Edits to a minibinder against human interleukin-12 receptor subunit beta-1

The starting design was a 94-residue minibinder that laid two helices and an N-terminal loop against a fibronectin type-III domain of human interleukin-12 receptor subunit beta-1. All structures and binding outcomes described here were computed, and none was tested by experiment.

Target sequence: TPHHVSVKNHSLDSVSVDWAPSLLSTCPGVLKEYVVRCRDEDSKQVSEHPVQPTETQVTLSGLRAGVAYTVQVRADTAWLRGVWSQPQRFSIEVQ

Starting design: SNNAALAKGGVLSDEQAEALMDELIEVILNNLDEMTPEEALTAFEEIAIFIILSLLKQIKDPKLRAKQDKMYRRHARKGKKKLKKIIAEIEAAQ

Folding the sequences together gives this model.
């Protein structure tokens, strides 16, 4: 399970999400991908962003300032889905 | 976390090997509604063996590889026992 999930501002409509890699990433052929899930807490719309198993960062774009979001990361194996990280809540400040 | 640093070249500490098997347990439990208890234990064993072989083939020194092989298999056995206990507890609560 990925942990130490961090969200940092990137632009007026985007954030950078990074996480500590899963130990499964040290085992070639085991980790299939990371999946980053972002939930818009107003609309309850969910987006999922697959990320290569060698990456520990993704930029989420098209976000709206002043809206609360929750982001989670999951490390999927070749056989089974992983466990979602602890959710991280964030918003982009309205300027 | 106690396991934030990644192992290199297939060599894990004792604590990292335990954490890795615990992560596999979590993955199995997350998918338990799609498996019988017997299927879950079989999946744990098969995936754990794959993990061990994946780590070991990165180790060039045969003495170190043999040492790690023994340690990884010990943690896989402990992990299977732990998973079996958790599944039994879940079944008893139903």
């Amino acid at each position: 399970t990925p942990h130490h999930v961090s969200v940092k501002n990137h632009s007026l409509d985007s954030v950078s999400v990074d996480w500590a890699p899963s130990l499964l990433s040290t085992c070639p052929g085991v980790l299939k991908e990371y999946v980053v899930r972002c939930r818009d807490e107003d609309s309850k719309q969910v987006s999922e962003h697959p990320v290569q198993p060698t990456e520990t960062q993704v930029t989420l774009s098209g976000l709206r300032a002043g809206v609360a979001y929750t982001v989670q990361v999951r490390a999927d194996t070749a056989w089974l889905r992983g466990v979602w990280s602890q959710p991280q809540r964030f918003s982009i400040e309205v300027q | 976390s106690n396991n934030a640093a990644l192992a290199k070249g297939g060599v894990l500490s004792d604590e990292q090997a335990e954490a890795l098997m615990d992560e596999l347990i979590e993955v199995i439990l997350n998918n338990l509604d799609e498996m019988t208890p017997e299927e879950a234990l079989t999946a744990f064993e098969e995936i754990a063996i794959f993990i061990i072989l994946s780590l070991l083939k990165q180790i060039k020194d045969p003495k170190l590889r043999a040492k790690q092989d023994k340690m990884y298999r010990r943690h896989a056995r402990k992990g299977k026992k732990k998973l079996k206990k958790i599944i039994a507890e879940i079944e008893a609560a139903q």

On binder helix 1, Leu20 rested against target Leu23, Leu24 and Cys27, while Glu23 hydrogen-bonded to target Thr1 and Ser22. Binder Val27, Asn30 and Asn31 met the target loop from Leu80 to Val83, both asparagines bonding to its backbone. On helix 2, Ile47, Phe50 and Ile51 covered target Trp79, Gly29 and Val30, and Ser54, Leu55 and Gln58 followed the target from Thr26 to Pro28. In the binder's loop, Leu6 touched target Pro21 and Thr26. Each variant was made from the best design so far, called the baseline, and compared with it.

N30W+I47L+Q58L was predicted to bind far worse. No reliable pose emerged, so its contacts were unknown. Binder Asn30 had bonded to the backbone of target Arg81 and Gly82, and Gln58 to that of target Thr26. Hydrophobic replacements plausibly forfeited those bonds, though no single edit could be blamed.

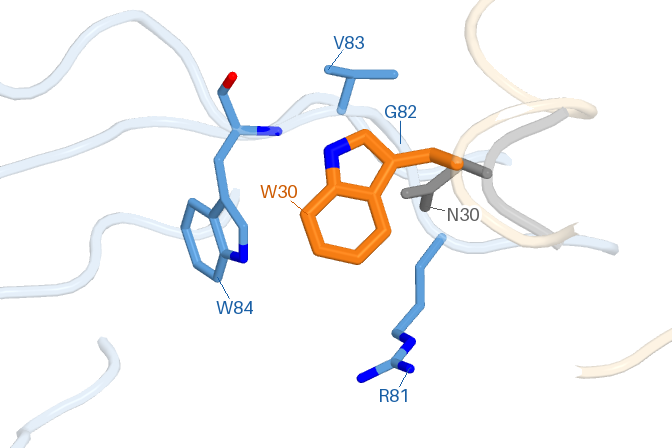
Binder edit N30W, with the old side chain in gray, the new one in orange and target Arg81, Gly82, Val83 and Trp84 in blue. Dashes in these pictures mark polar contacts in a single prediction; the text goes by what most predictions agree on, which may be fewer bonds.

N3F+N30Y was predicted to bind worse. Binder Phe3 found a new contact with target Leu23, but Tyr30 lay against target Gly82 and Val83 without the asparagine's hydrogen bonds. Binder Glu23 also lost its bond to target Thr1. The exposed loop backbone appeared to suit a short amide better than an aromatic ring.

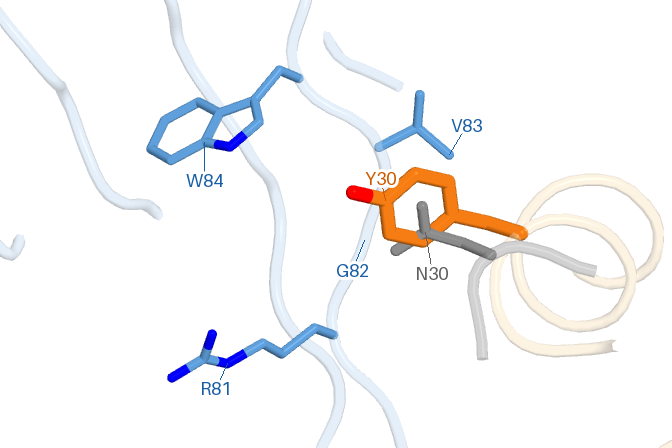
N30Y beside target Arg81, Gly82, Val83 and Trp84.

For L6R+L20I+N31W, predicted binding was far worse, and the binder could not be placed with confidence. The edits put a charge on a packing residue, a beta-branched side chain opposite target Leu23 and Leu24, and a bulky ring where Asn31 had bonded to target Arg81. Any of these might have disturbed the fit.

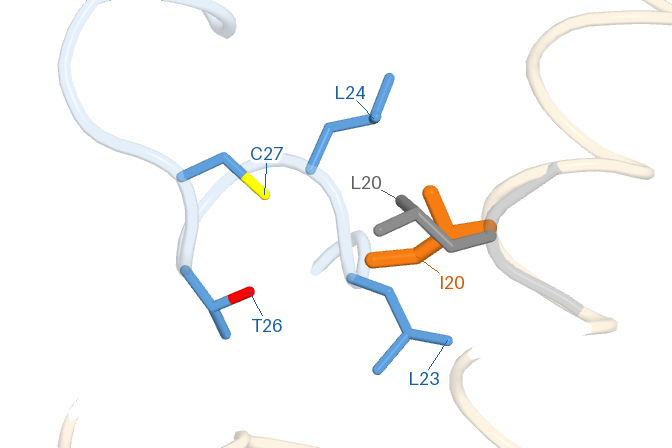
L20I near target Leu23, Leu24, Thr26 and Cys27.

The Q16F+N31Y variant was predicted to bind worse. Binder position 16 only grazed target Leu23 before and after, while Tyr31 kept the contact with target Leu80 and the bond to target Arg81, adding packing against the latter. These contacts did not explain the decline.

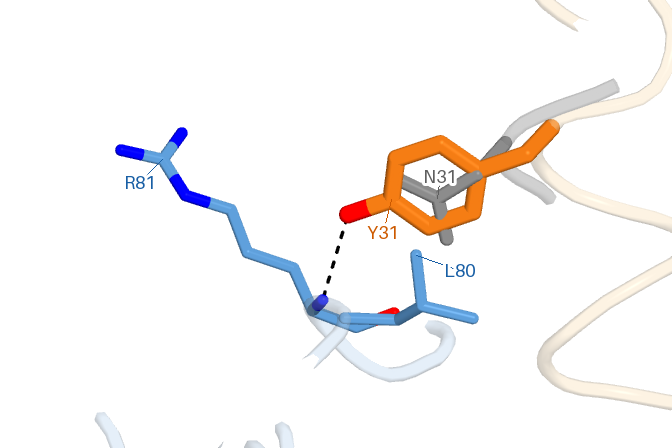
N31Y with target Leu80 and Arg81.

I47Y+F50I was also predicted to bind worse. Binder Tyr47 extended from target Trp79 to Leu80, whereas Ile50 kept Trp79 but no longer reached target Gly29 and Val30. Binder Glu34 gained a salt bridge to target Arg81, yet binder Leu20 and Glu23 both lost contacts, suggesting an unfavorable shift in how helix 1 sat.

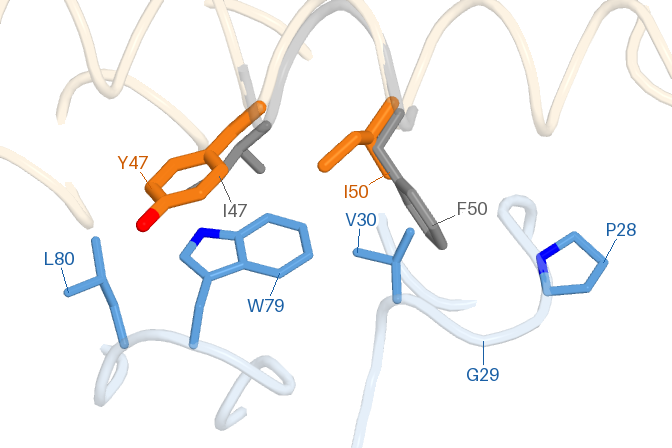
F50I and I47Y facing target Gly29, Val30, Trp79 and Leu80.

N2H+V27I was predicted to bind better and became the baseline. Binder Asn2 had lacked a steady partner, but His2 lay against target His4 and Ala20. Ile27 met target Leu80 as valine had, with one more carbon that may have filled this hydrophobic contact more fully. Either edit, or both, could have supplied the gain.

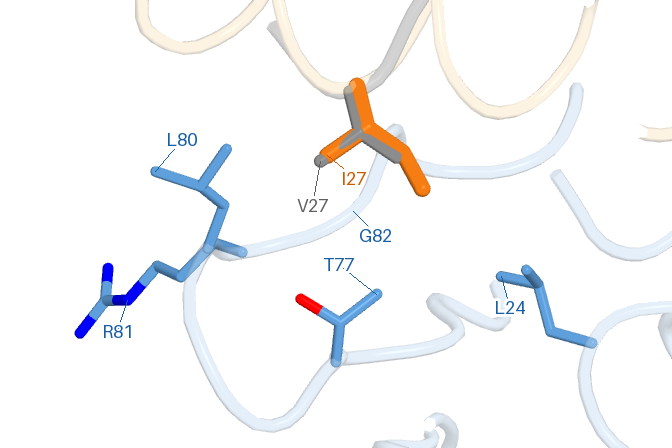
V27I among target Leu24, Thr77, Leu80, Arg81 and Gly82.

A19M+F50L left predicted binding about the same and was not kept. Binder Met19 packed against target Leu23, which alanine had hardly reached, while Leu50 retained target Trp79 and gave up Gly29 and Val30. Binder His2 lost its contacts too. Gains and losses may have cancelled.

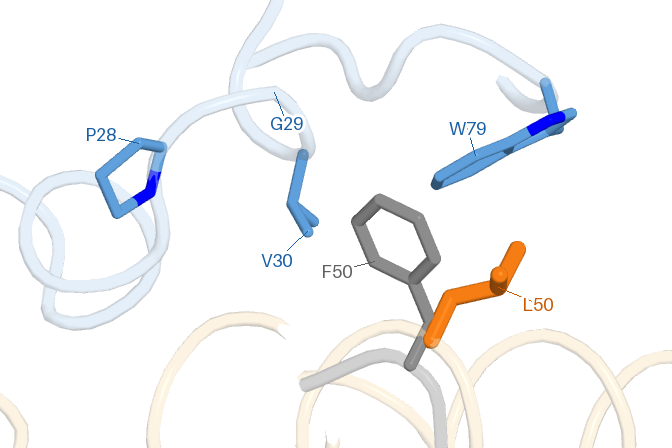
F50L opposite target Pro28, Gly29, Val30 and Trp79.

F50S+L55S was predicted to bind about as well as the baseline, which stayed in place. Binder Ser50 held only target Trp79, and Ser55 nearly lost target Cys27, while binder His2 gained a bond to the backbone of target His4. Tolerance of two small polar replacements suggested that these large helix 2 side chains were not essential.

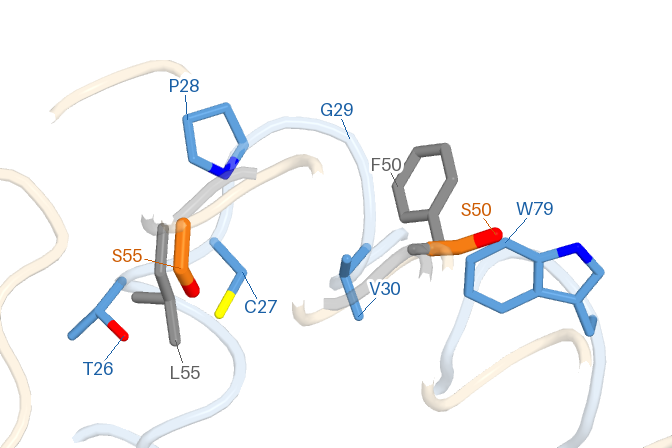
F50S and L55S alongside target Cys27, Pro28, Gly29, Val30 and Trp79.

With L20P+I47M, the design was predicted to bind far worse and yielded no dependable pose. Binder Leu20 had covered target Leu23 and Leu24, and Ile47 had touched target Trp79. Proline cannot donate a backbone hydrogen bond and probably distorted helix 1, although its effect was not separated from the methionine's.

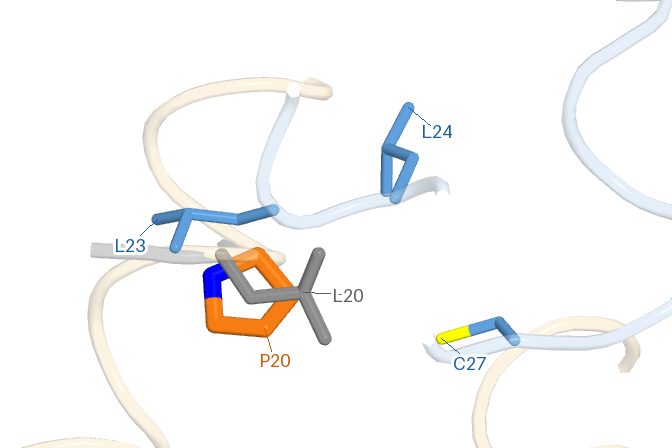
L20P next to target Leu23, Leu24 and Cys27.

N3H+Q16L+E23Y made little difference to predicted binding and was set aside. Binder His3 reached target Ala20 and Pro21 as His2 moved off Ala20, and Leu16 drew back from target Leu23. Tyr23 preserved the glutamate's bond to the backbone of target Thr1 but not the one to target Ser22, so a negative charge seemed unnecessary there.

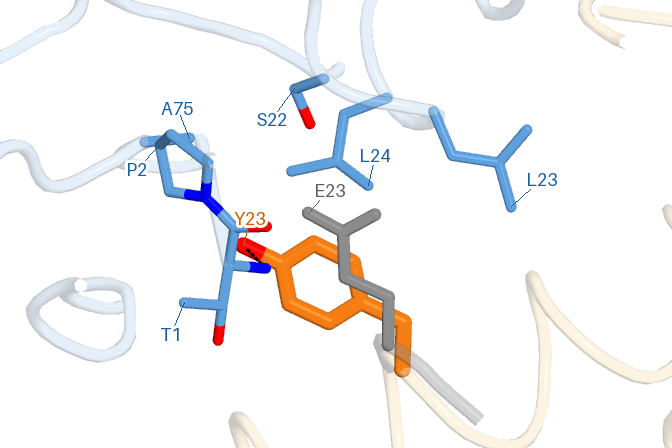
E23Y with target Thr1, Ser22, Leu23 and Leu24.

A7H+I27V was predicted to bind worse. Binder His7 made firmer contact with target Thr26 than alanine had, and Val27 still touched target Leu80. The result fitted a preference for the larger isoleucine against that leucine, but a penalty from His7 could not be excluded.

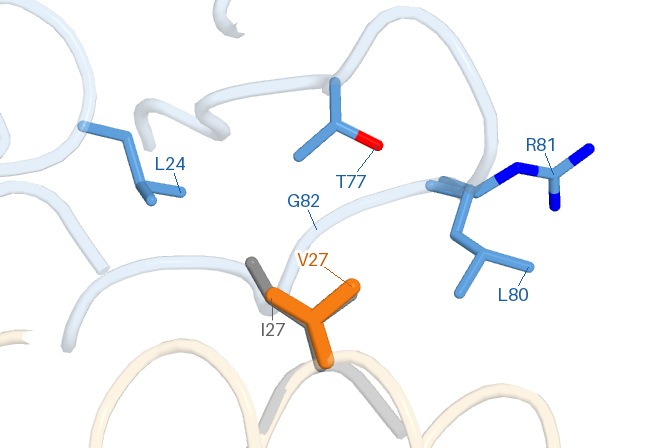
I27V among target Leu24, Thr77, Leu80, Arg81 and Gly82.

L20Y+E26L+I51S was predicted to bind better, and all three edits were carried forward. Binder Tyr20 spanned target Leu23, Leu24 and Cys27, where the baseline's leucine had reached only the first two. Position 51 moved from target Val30 to Cys27, and position 26 remained at the fringe of target Thr1 and Val83. The broad ring may have suited this hydrophobic patch, but its contribution was not isolated.

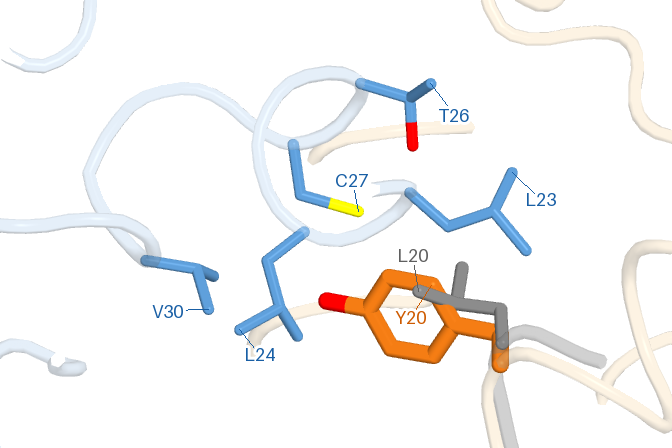
L20Y facing target Leu23, Leu24, Thr26, Cys27 and Val30.

Predicted binding was far worse for A7Y+L26Q+N31L. Binder Tyr7 gained packing against target Leu23 and Thr26, and Gln26 stayed peripheral. Leu31 touched target Leu80 and Arg81 but could not reproduce the asparagine's bond to the Arg81 backbone, and neighboring Asn30 lost its bond to target Gly82. Weakened polar anchoring was a likely cause.

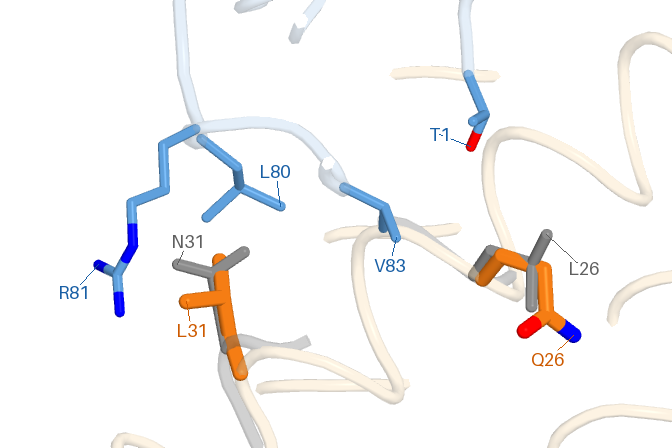
N31L and L26Q with target Thr1, Leu80, Arg81 and Val83.

A7P+Y20L+L26E was predicted to bind much like the baseline and was not adopted. Binder Pro7 settled against target Leu23 and Thr26, and Glu26 formed hydrogen bonds to target Thr1. Leu20 reached the same target residues as tyrosine had, suggesting that either side chain could serve this patch.

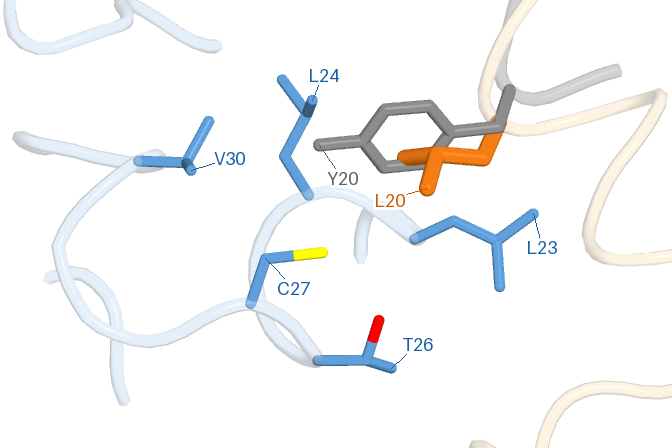
Y20L facing target Leu23, Leu24, Thr26, Cys27 and Val30.

The L6Q+Q58Y variant was predicted to bind worse. Binder Gln6 lost the leucine's hydrophobic contact with target Pro21, and Tyr58 exchanged a bond to the backbone of target Thr26 for packing against target Pro28. Both edits removed a chemically well-matched interaction, and either loss could have mattered.

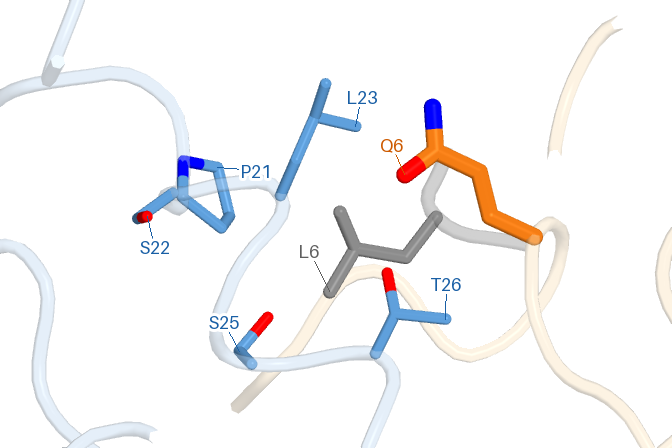
L6Q near target Pro21, Ser22, Leu23 and Thr26.

H2N+A4L+L26E was likewise predicted to bind worse. Binder His2 had bonded to the backbone of target His4 and lain against target His4, Trp19 and Ala20, whereas neither Asn2 nor Leu4 held a steady contact. Binder Glu26 bonded to target Thr1, but Leu6 left target Pro21. A loosened N-terminal loop was a plausible explanation.

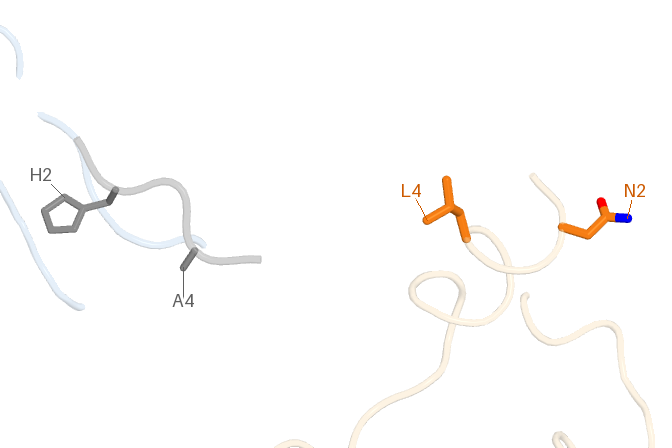
H2N and A4L, with the old binder laid onto the new pose and no target residue near enough to draw.

A19Q+S51M+R77K was predicted to bind slightly better and became the baseline. Binder Gln19 still only brushed target Leu23, Met51 touched target Cys27 as serine had, and position 77 on helix 3 remained without a steady target contact. Methionine may have offered the cysteine a better nonpolar surface, and the binder's loop gained contacts with target His4, Leu23 and Thr26. Other contacts were lost, however, leaving the source of the small gain unclear.

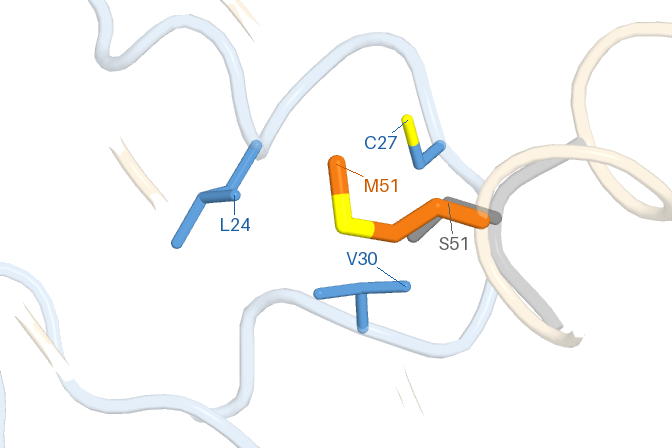
S51M beside target Leu24, Cys27 and Val30.

Y20L+F50P+M51I was predicted to bind far worse. Binder Leu20 lacked the bond that tyrosine had by then formed to target Thr26, Ile51 shifted from target Cys27 to Val30, and Pro50 kept only target Trp79. Leucine and serine at position 50 had shed the same contacts with no evident cost, so disruption of helix 2 by proline seemed the likeliest cause.

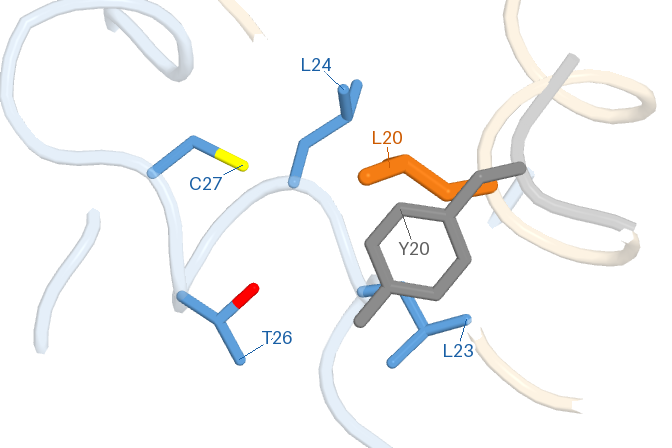
Y20L with target Leu23, Leu24, Thr26 and Cys27.

The best design overall carried N2H+A19Q+L20Y+E26L+V27I+I51M+R77K. It was predicted to bind far better than the starting design, and its interface was modelled with confidence.

Final design: SHNAALAKGGVLSDEQAEQYMDELILIILNNLDEMTPEEALTAFEEIAIFMILSLLKQIKDPKLRAKQDKMYRRHAKKGKKKLKKIIAEIEAAQ

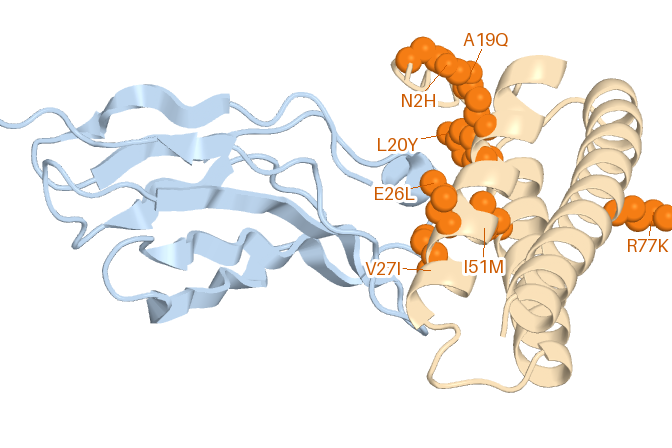
The final complex, with the target in pale blue, the binder in pale orange and side chains that differ from the start as orange spheres.

The predictions favored a binder that paired hydrogen bonds to the target's exposed backbone with nearby hydrophobic packing. Against the target loop from Leu80 to Val83, this meant asparagines at binder positions 30 and 31 and isoleucine at 27. Against the target stretch from Leu23 to Cys27, it meant tyrosine or leucine at binder position 20, glutamine at 58 and perhaps methionine at 51. Binder position 23 suited a side chain able to bond to target Thr1, and Ile47 remained the preferred partner for target Trp79. In the binder's loop, Leu6 and His2 were favored, although His2 held no steady contact in the final model. Positions 50 and 55 tolerated smaller side chains.

Because every variant combined edits, these preferences remained inferences. Within that limit, the predictions argued against proline in either interface helix, polar or charged replacements for binder Leu6, and aromatic or aliphatic replacements for the amides at binder positions 30, 31 and 58, even where the new side chain added packing.